# Fitting an antibody to an archaeal PadR domain

Aromatic rings favor close packing away from water, while charged side chains and exposed backbone need polar partners when water is displaced. The target here, an archaeal transcription regulator PadR N-terminal domain-containing protein, presents all of these at one site, spread over helices and a glycine-rich hairpin. An antibody Fv must accommodate them together.

Target sequence: MVKNHLDLIILRLLKSKPRWGYEVNLEIRDRFKVYLSAGTLYPLLHSMEEKGYLQAVWEAEGGRGRKVYRITPRGEEFLTAGARAAEEFLRRIQYEAEIGPFQQKHV

Starting Fv: VH: QVQLVQSGAEVKKPGASVKVSCKASGYTFTSYRMNWVRQAPGQGLEWMGEILEEHGWPYYDEKFQGRVTMTRDTSISTAYMELSRLRSDDTAVYYCARGENKKKPTDDYWGQGTTVTVSS VL: DIQMTQSPSFLSASVGDRVTITCRASQSIQNFLAWYQQKPEKAPKRLIYKASNLDSGVPSRFSGSGSGTEFTLTISSLQPEDFATYYCQQALDYPITFGQGTKLEIK

Predicted starting complex, target first:
């Protein structure tokens, strides 16, 4: 469930502020209690960058680079569309639950 | 003074595992990353991975993914690197090296190295 | 992965010589390059970080320059203790990678 929506969650976190990969994982862990390995998270971030949803900026941390991600306008559009689709899906599930299978047969 | 003291030399058979320790002193252990670098006889330096300073989250070079585990025990300021399913080409000197601090540029410190020999 | 190529692989020189070692990255690493010295049976020692900054205690005869993809280490007047193997390292992005090394020997 949370893992099926990781791209939307990452975009939401990055919409609030730019973050580096460690911070993204920490926020996911804290908010959703989901434990992601670096081998799962970093390929996903790379894929999202390739799709143009994110862009990375390199910052210095002593003698090391640190890749900081930010949401792009294309990423914001995808987040908005994804959030609307998720709301619509939940509305449809609730409607089906309220009506029940017996009422669905009356067309 | 900053010191990184590693565990002693190991001789292993193919298929076994090895766990090298790196005891840190003279600095705030959790404020710095810890890198693991190895060097096969007569060869260059090969970065294996690192443990991040806060929370101890590891990042591994893909070449070692699935065989390496990097951990730490902050109560005793000790980092560990475990390499499983050893092969003869894992024969090398394994170093721990203190990485970067978030707050300021850091001086370079390395452990003395741990020789691991894998022979049939 | 960012590949680092050093040139030359082997160098023979005399005490007092000016020595230049070059390092080329397969893609831009900005200035996130370090130089290491390693003597036989000893751990490496960092000489330079961020392309041109000397580590503390490193003699001023060592200097580094370059940015992007091309970098140089220069020893202005070679001393007996400088005969060693030298490695460049990119420190921008995972995985961290080293050059293959340059062995500097007495002529």
């Amino acid at each position: 469930m949370v893992k099926n929506h990781l791209d939307l969650i990452i975009l939401r976190l990055l919409k609030s502020k730019p973050r580096w990969g460690y911070e993204v994982n920490l926020e996911i862990r804290d908010r959703f209690k989901v434990y992601l390995s670096a081998g799962t998270l970093y390929p996903l971030l790379h894929s999202m960058e390739e799709k143009g949803y994110l862009q990375a900026v390199w910052e210095a941390e002593g003698g090391r680079g640190r890749k900081v991600y930010r949401i792009t306008p294309r990423g914001e559009e995808f987040l908005t569309a994804g959030a609307r689709a998720a709301e619509e899906f939940l509305r449809r599930i609730q409607y089906e639950a309220e009506i029940g299978p017996f009422q669905q047969k009356h067309v | 003074q900053v010191q990184l003291v590693q565990s002693g030399a190991e001789v292993k058979k193919p298929g076994a595992s090895v766990k090298v320790s790196c005891k840190a002193s003279g600095y705030t252990f959790t404020s710095y990353r810890m890198n693991w670098v190895r060097q096969a006889p007569g060869q260059g330096l090969e970065w294996m991975g690192e443990i991040l300073e806060e929370h101890g989250w590891p990042y591994y070079d893909e070449k070692f993914q699935g065989r390496v585990t990097m951990t730490r025990d902050t109560s005793i300021s000790t980092a560990y690197m475990e390499l499983s399913r050893l092969r003869s080409d894992d024969t090398a000197v394994y170093y721990c090296a203190r990485g970067e601090n978030k707050k300021k540029p850091t001086d370079d410190y390395w452990g003395q190295g741990t020789t691991v020999t894998v022979s049939s | 992965d960012i590949q680092m190529t050093q040139s030359p692989s082997f160098l023979s020189a005399s005490v007092g010589d000016r020595v230049t070692i070059t390092c080329r990255a397969s893609q831009s690493i900005q200035n996130f390059l370090a130089w290491y010295q390693q003597k036989p049976e000893k751990a490496p020692k960092r000489l330079i970080y961020k392309a041109s900054n000397l580590d503390s205690g490193v003699p001023s005869r060592f200097s580094g320059s370059g940015s992007g993809t091309e970098f140089t280490l220069t020893i202005s007047s070679l001393q007996p203790e400088d005969f060693a193997t030298y490695y460049c390292q990119q420190a921008l992005d995972y995985p961290i990678t080293f050059g293959q090394g340059t062995k500097l020997e007495i002529k």

All structures are computed, and each change in binding reflects a model's assessment of the interface, not a measurement. Numbering is sequential along each chain. Every trial modifies the template, the best design so far, and is compared with it.

## Trial 1: Light-chain L92Y

Light-chain Leu92, in the binding loop CDR-L3, rests against target Trp58. With tyrosine in its place, predicted affinity falls sharply, so leucine stays. The variant has no reliably modelled binding position; the larger ring may not fit beside the tryptophan.

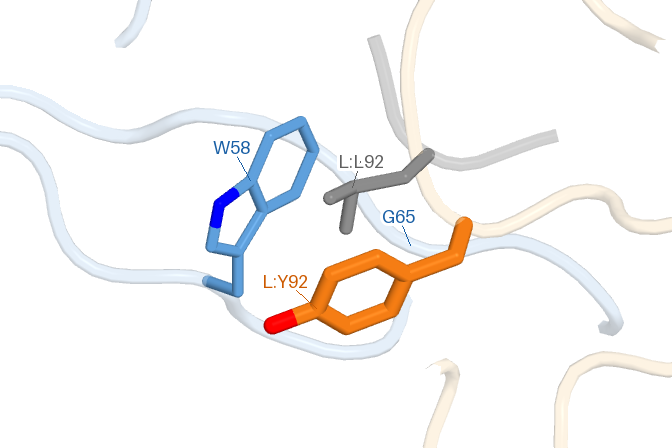
Light-chain L92Y, with the old side chain in gray, the new one in orange, and target Trp58 and Gly65 in blue. Each close-up shows one of several predicted models, with close polar atoms joined by dashes; the description keeps to bonds found in a majority of the models.

## Trial 2: Heavy-chain H55I

Heavy-chain His55, in CDR-H2, touches target Tyr22 and Leu26. Isoleucine here is expected to enhance affinity, and H55I enters the template.

The new side chain meets target Tyr22 and Arg29. Nearby, heavy-chain Glu54 trades packing against target Tyr22 for a hydrogen bond, and heavy-chain Trp57 gains a hydrogen bond to the backbone of target Leu36. A branched, nonpolar residue may seat the whole loop better.

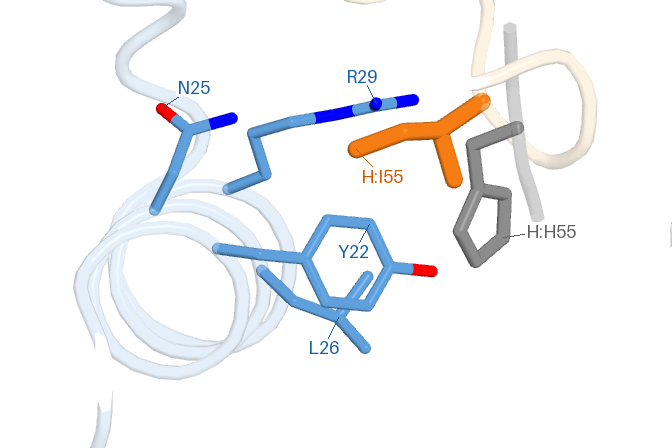
Heavy-chain H55I beside target Tyr22, Leu26 and Arg29.

## Trial 3: Heavy-chain E50Y

Heavy-chain Glu50, in CDR-H2, forms a salt bridge with target Arg64. Substituting tyrosine causes a large drop in predicted affinity, and glutamate is retained. No dependable complex emerges, plausibly because the mutation both removes a complementary charge and adds bulk.

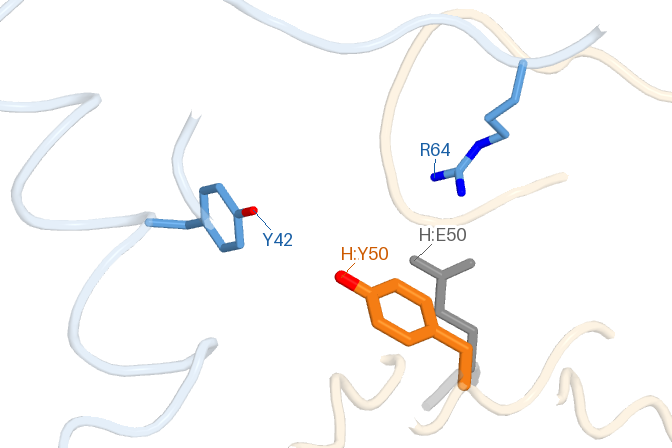
Heavy-chain E50Y overlaid on the template's pose, with target Tyr42 and Arg64.

## Trial 4: Light-chain Q30V and D93Y

Light-chain Gln30 (CDR-L1) and Asp93 (CDR-L3) both contact target Trp58. Changing them to valine and tyrosine is expected to reduce affinity greatly, so neither mutation is kept. The new contacts are uncertain, and the loss cannot be assigned to either position.

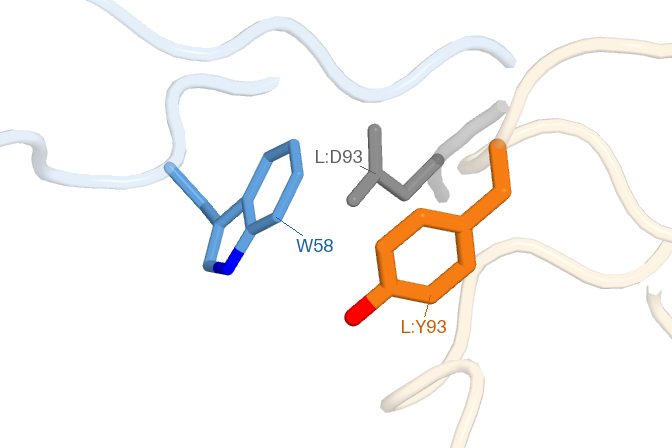
Light-chain D93Y next to target Trp58.

## Trial 5: Heavy-chain E53P and light-chain A91L

Heavy-chain Glu53, in CDR-H2, has no consistent target contact. Light-chain Ala91, in CDR-L3, touches target Arg64 and makes backbone hydrogen bonds to it and to target Gly65. With proline and leucine respectively, predicted affinity rises, and both are carried forward.

The proline also lacks a steady contact. The leucine keeps the packing and the bond to target Gly65 but loses the bond to the arginine, against which light-chain Ile96 no longer packs. These contacts do not explain the gain, and neither mutation can be credited alone.

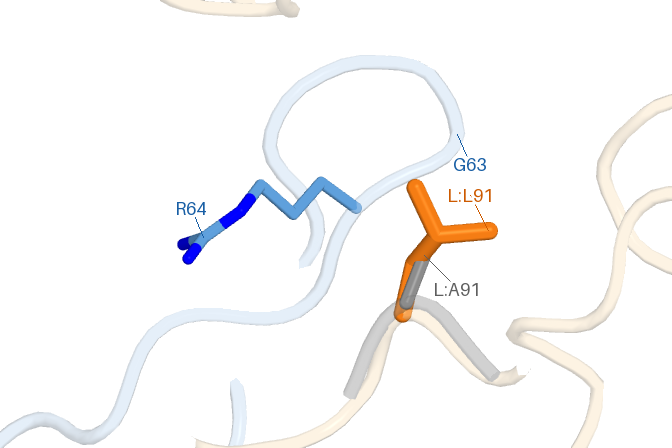
Light-chain A91L with target Gly63 and Arg64.

## Trial 6: Light-chain F32H and D93L

Light-chain Phe32, in CDR-L1, lies across target Ala60, Gly63, Arg64 and Gly65, while light-chain Asp93 touches target Trp58. When they become histidine and leucine, predicted affinity falls steeply, and the template stands. The antibody cannot be placed with confidence, and either mutation could be responsible.

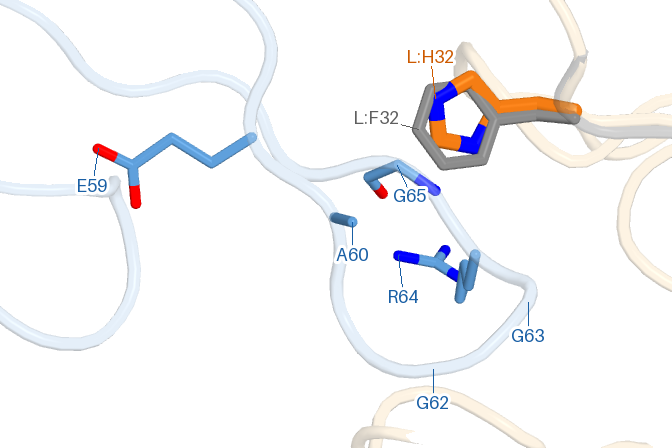
Light-chain F32H overlaid on the template's pose, near target Ala60 and Gly62 through Gly65.

## Trial 7: Light-chain F32L

Light-chain Phe32, which covers the target's hairpin turn, now changes alone to leucine. This is expected to reduce affinity severely, so phenylalanine remains. There is no trustworthy structure to inspect, but a flat, nonpolar ring probably covers the exposed backbone better than branched leucine or the smaller, polar histidine.

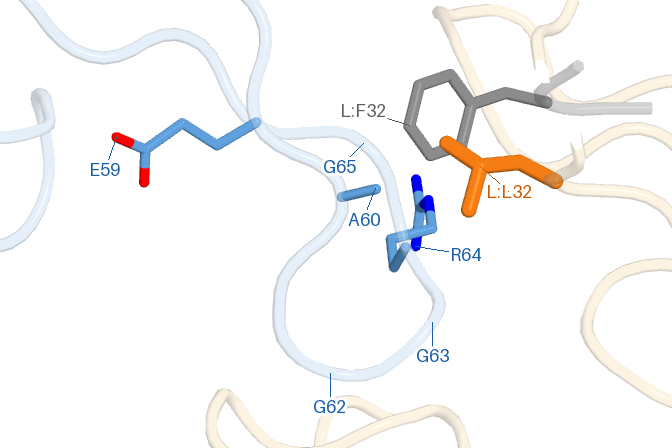
Light-chain F32L beside target Ala60, Gly63, Arg64 and Gly65.

## Trial 8: Heavy-chain L52M

Heavy-chain Leu52, in CDR-H2, leans on target Tyr22. Predicted affinity rises with methionine, which joins the template. It keeps that contact and also reaches target Trp20, suggesting that a longer, flexible side chain can span both rings.

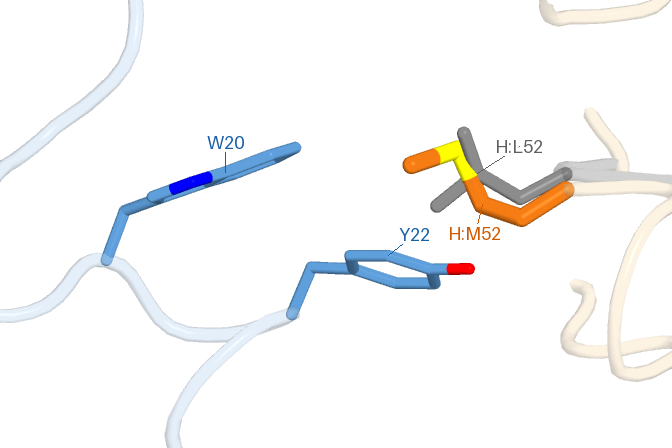
Heavy-chain L52M with target Trp20 and Tyr22.

## Trial 9: Light-chain I96D

Light-chain Ile96, in CDR-L3, only grazes target Arg64. Aspartate leaves predicted affinity about the same and is not adopted. It forms a salt bridge with the arginine, but heavy-chain Glu50 loses its own, and light-chain Phe32 and Tyr94 lose some packing. One charge partner appears simply to replace another.

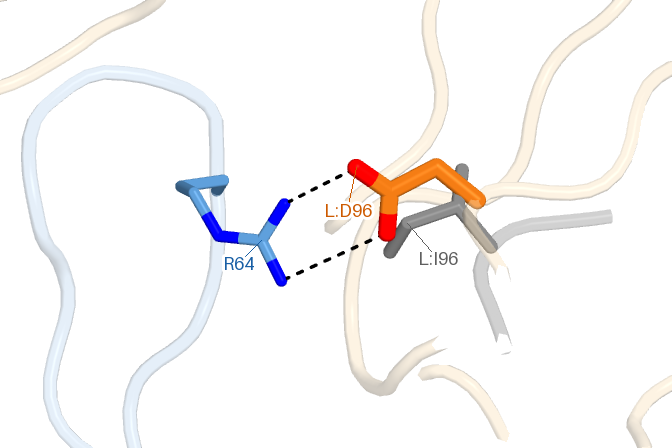
Light-chain I96D near target Arg64.

## Trial 10: Light-chain L92Q

Glutamine replaces light-chain Leu92 against target Trp58. Predicted affinity falls, and the template keeps leucine. Glutamine still touches the ring, but its amide is probably a poorer partner. Together with L92Y, this suggests a preference for a nonpolar side chain of moderate size.

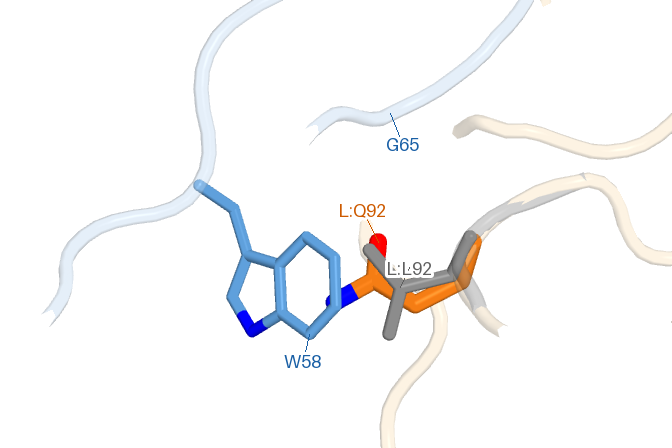
Light-chain L92Q with target Trp58 and Gly65.

## Trial 11: Heavy-chain W57Y

Heavy-chain Trp57, in CDR-H2, contacts target Gly21, Tyr22, Asn25, Tyr35, Ser37, Ala38, Leu41 and Tyr42, and hydrogen-bonds to the backbone of target Leu36. Tyrosine is expected to reduce affinity greatly and is set aside.

The smaller ring forms hydrogen bonds with target Asn25 and the Ala38 backbone, but loses the original bond and the packing against target Gly21, Tyr35, Leu41 and Tyr42. The new bonds apparently cannot replace the broad fit of tryptophan.

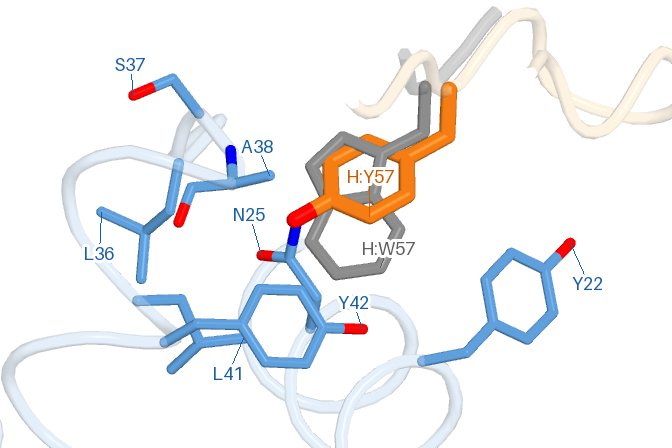
Heavy-chain W57Y among target Tyr22, Asn25, Leu36, Ala38, Leu41 and Tyr42.

## Trial 12: Heavy-chain K103L

Heavy-chain Lys103, in CDR-H3, shares a backbone hydrogen bond with target Gly62. With leucine, predicted affinity is essentially unchanged, and lysine stays. Leucine makes no persistent contact, and heavy-chain Lys102 also loses its bond to that glycine, so these bonds seem to contribute little.

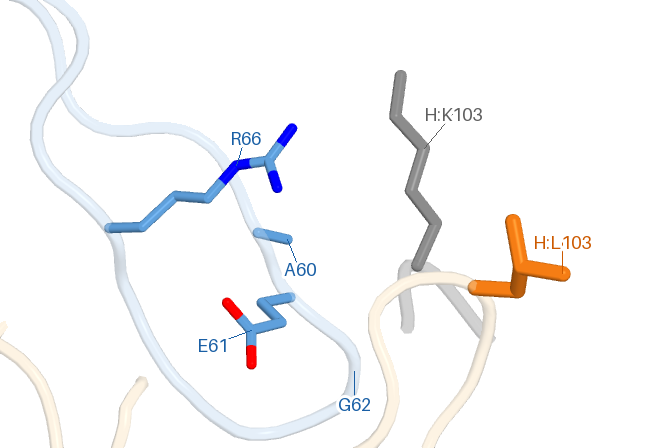
Heavy-chain K103L near target Ala60, Glu61, Gly62 and Arg66.

## Trial 13: Heavy-chain R33N

Heavy-chain Arg33, in CDR-H1, forms a salt bridge with target Glu61 and lies against the like-charged target Arg64. Asparagine lowers predicted affinity and is not kept. It scarcely reaches the target arginine, and heavy-chain Glu100 loses contact with target Gly62. Losing the salt bridge probably outweighs any relief from repulsion.

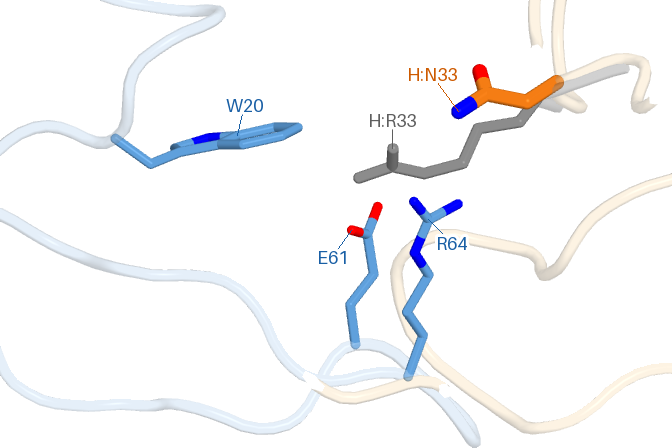
Heavy-chain R33N with target Trp20, Glu61 and Arg64.

## Trial 14: Heavy-chain Y59R and E100R

Heavy-chain Tyr59 (CDR-H2) touches target Ala38 and Tyr42, and heavy-chain Glu100 (CDR-H3) touches target Gly62 and Arg64. When both become arginine, predicted affinity plunges, and the pair is discarded. No convincing binding arrangement is found. Added positive charge near target Arg64 may be unfavorable, though the mutations' effects cannot be separated.

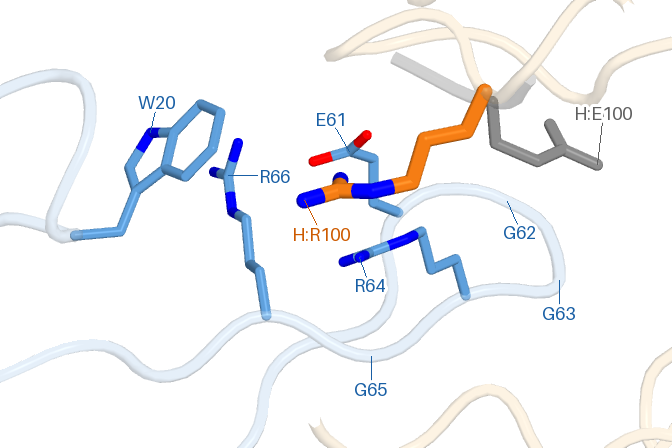
Heavy-chain E100R overlaid on the template's pose, with target Trp20 and Glu61 through Arg66.

## Trial 15: Heavy-chain W57F and Y59M

Heavy-chain Trp57 spans the target's helices, while heavy-chain Tyr59 shares its contacts with target Ala38 and Tyr42. Replacing them with phenylalanine and methionine is expected to reduce affinity, so the template is unchanged.

Methionine preserves both contacts. Phenylalanine retains only target Tyr22, Asn25, Ala38 and Tyr42, and cannot donate tryptophan's hydrogen bond. The smaller footprint may matter, but methionine could also contribute.

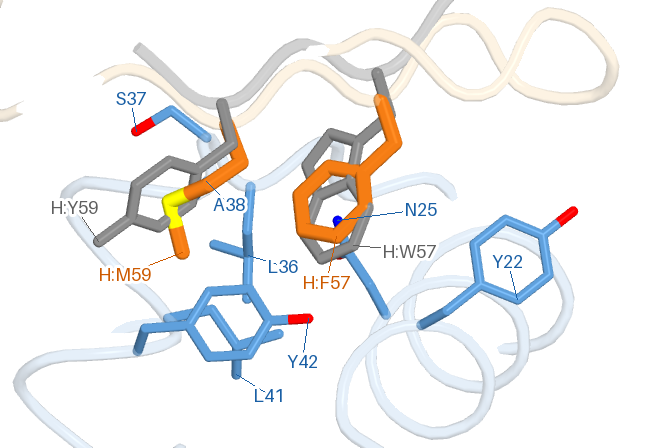
Heavy-chain W57F and Y59M with target Tyr22, Asn25, Leu36, Ala38 and Tyr42.

## Trial 16: Heavy-chain Y59W

Heavy-chain Tyr59, against target Ala38 and Tyr42, becomes tryptophan. Predicted affinity falls, so tyrosine stays. The larger ring keeps both partners, and the backbone of heavy-chain Gly56 gains a hydrogen bond to target Tyr35. The contacts leave this decline unexplained.

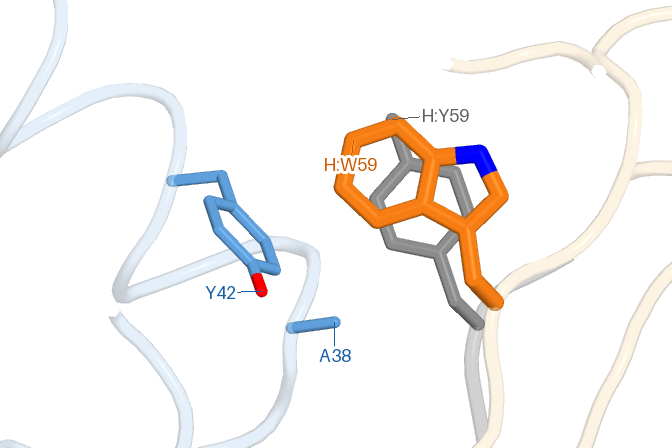
Heavy-chain Y59W beside target Ala38 and Tyr42.

## Trial 17: Heavy-chain P105N

Heavy-chain Pro105, in CDR-H3, sits against target Gly62. Asparagine is expected to enhance affinity and becomes part of the template. It preserves that contact and adds a hydrogen bond to the backbone of target Gly63. Glycine leaves its backbone accessible, which likely favors an amide partner over proline's nonpolar ring.

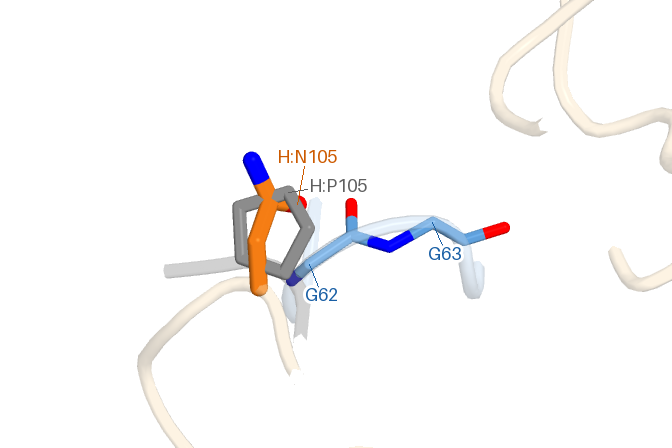
Heavy-chain P105N with target Gly62 and Gly63.

## Trial 18: Heavy-chain R33N

In the updated template, heavy-chain Arg33 still pairs with target Glu61 and touches target Arg64. With asparagine, predicted affinity falls again, and arginine is retained. The shorter side chain merely brushes target Arg64, while target Glu61 gains contact with heavy-chain Lys102 and loses it with heavy-chain Glu100. The missing salt bridge remains the likely cause.

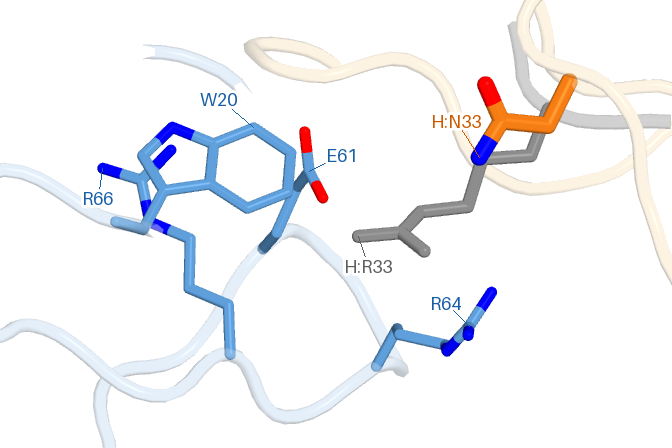
Heavy-chain R33N near target Trp20, Glu61, Arg64 and Arg66.

## The resulting design

The best design overall carries heavy-chain L52M, E53P, H55I and P105N with light-chain A91L. Its predicted affinity is far above that of the starting Fv, and its interface is modelled with confidence.

Final Fv: VH: QVQLVQSGAEVKKPGASVKVSCKASGYTFTSYRMNWVRQAPGQGLEWMGEIMPEIGWPYYDEKFQGRVTMTRDTSISTAYMELSRLRSDDTAVYYCARGENKKKNTDDYWGQGTTVTVSS VL: DIQMTQSPSFLSASVGDRVTITCRASQSIQNFLAWYQQKPEKAPKRLIYKASNLDSGVPSRFSGSGSGTEFTLTISSLQPEDFATYYCQQLLDYPITFGQGTKLEIK

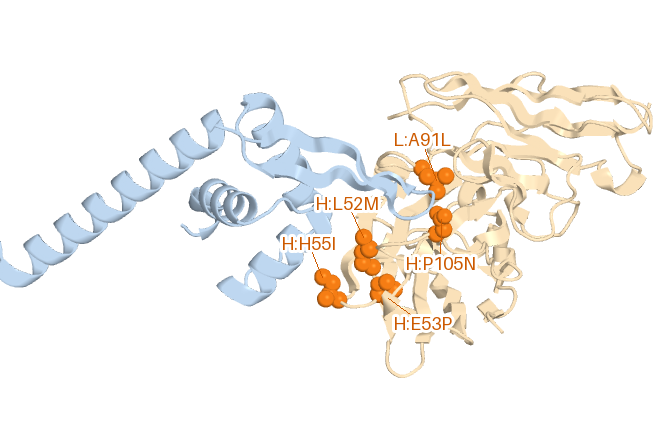
The whole final complex, with the target in pale blue, the binder in pale orange, and side chains that differ from the start as orange spheres.

## What this target wants from a binder

On the helical side, the predictions favor broad packing by heavy-chain Trp57, with heavy-chain Tyr59 alongside. Nonpolar heavy-chain Met52 and Ile55 suit the surface around target Tyr22.

At the hairpin, they favor complementary charges: heavy-chain Arg33 for target Glu61, and heavy-chain Glu50 for target Arg64. They also favor a flat, nonpolar ring at light-chain position 32, a hydrogen-bonding amide at heavy-chain position 105, and leucine at light-chain position 92 against target Trp58. Heavy-chain Pro53 and light-chain Leu91 are supported only as a pair.

The predictions argue against shrinking heavy-chain Trp57, enlarging heavy-chain Tyr59, placing a bulky or polar residue at light-chain position 92, or leaving target Glu61 or Arg64 without a charge partner. They give little reason to add a polar bond at the expense of established packing.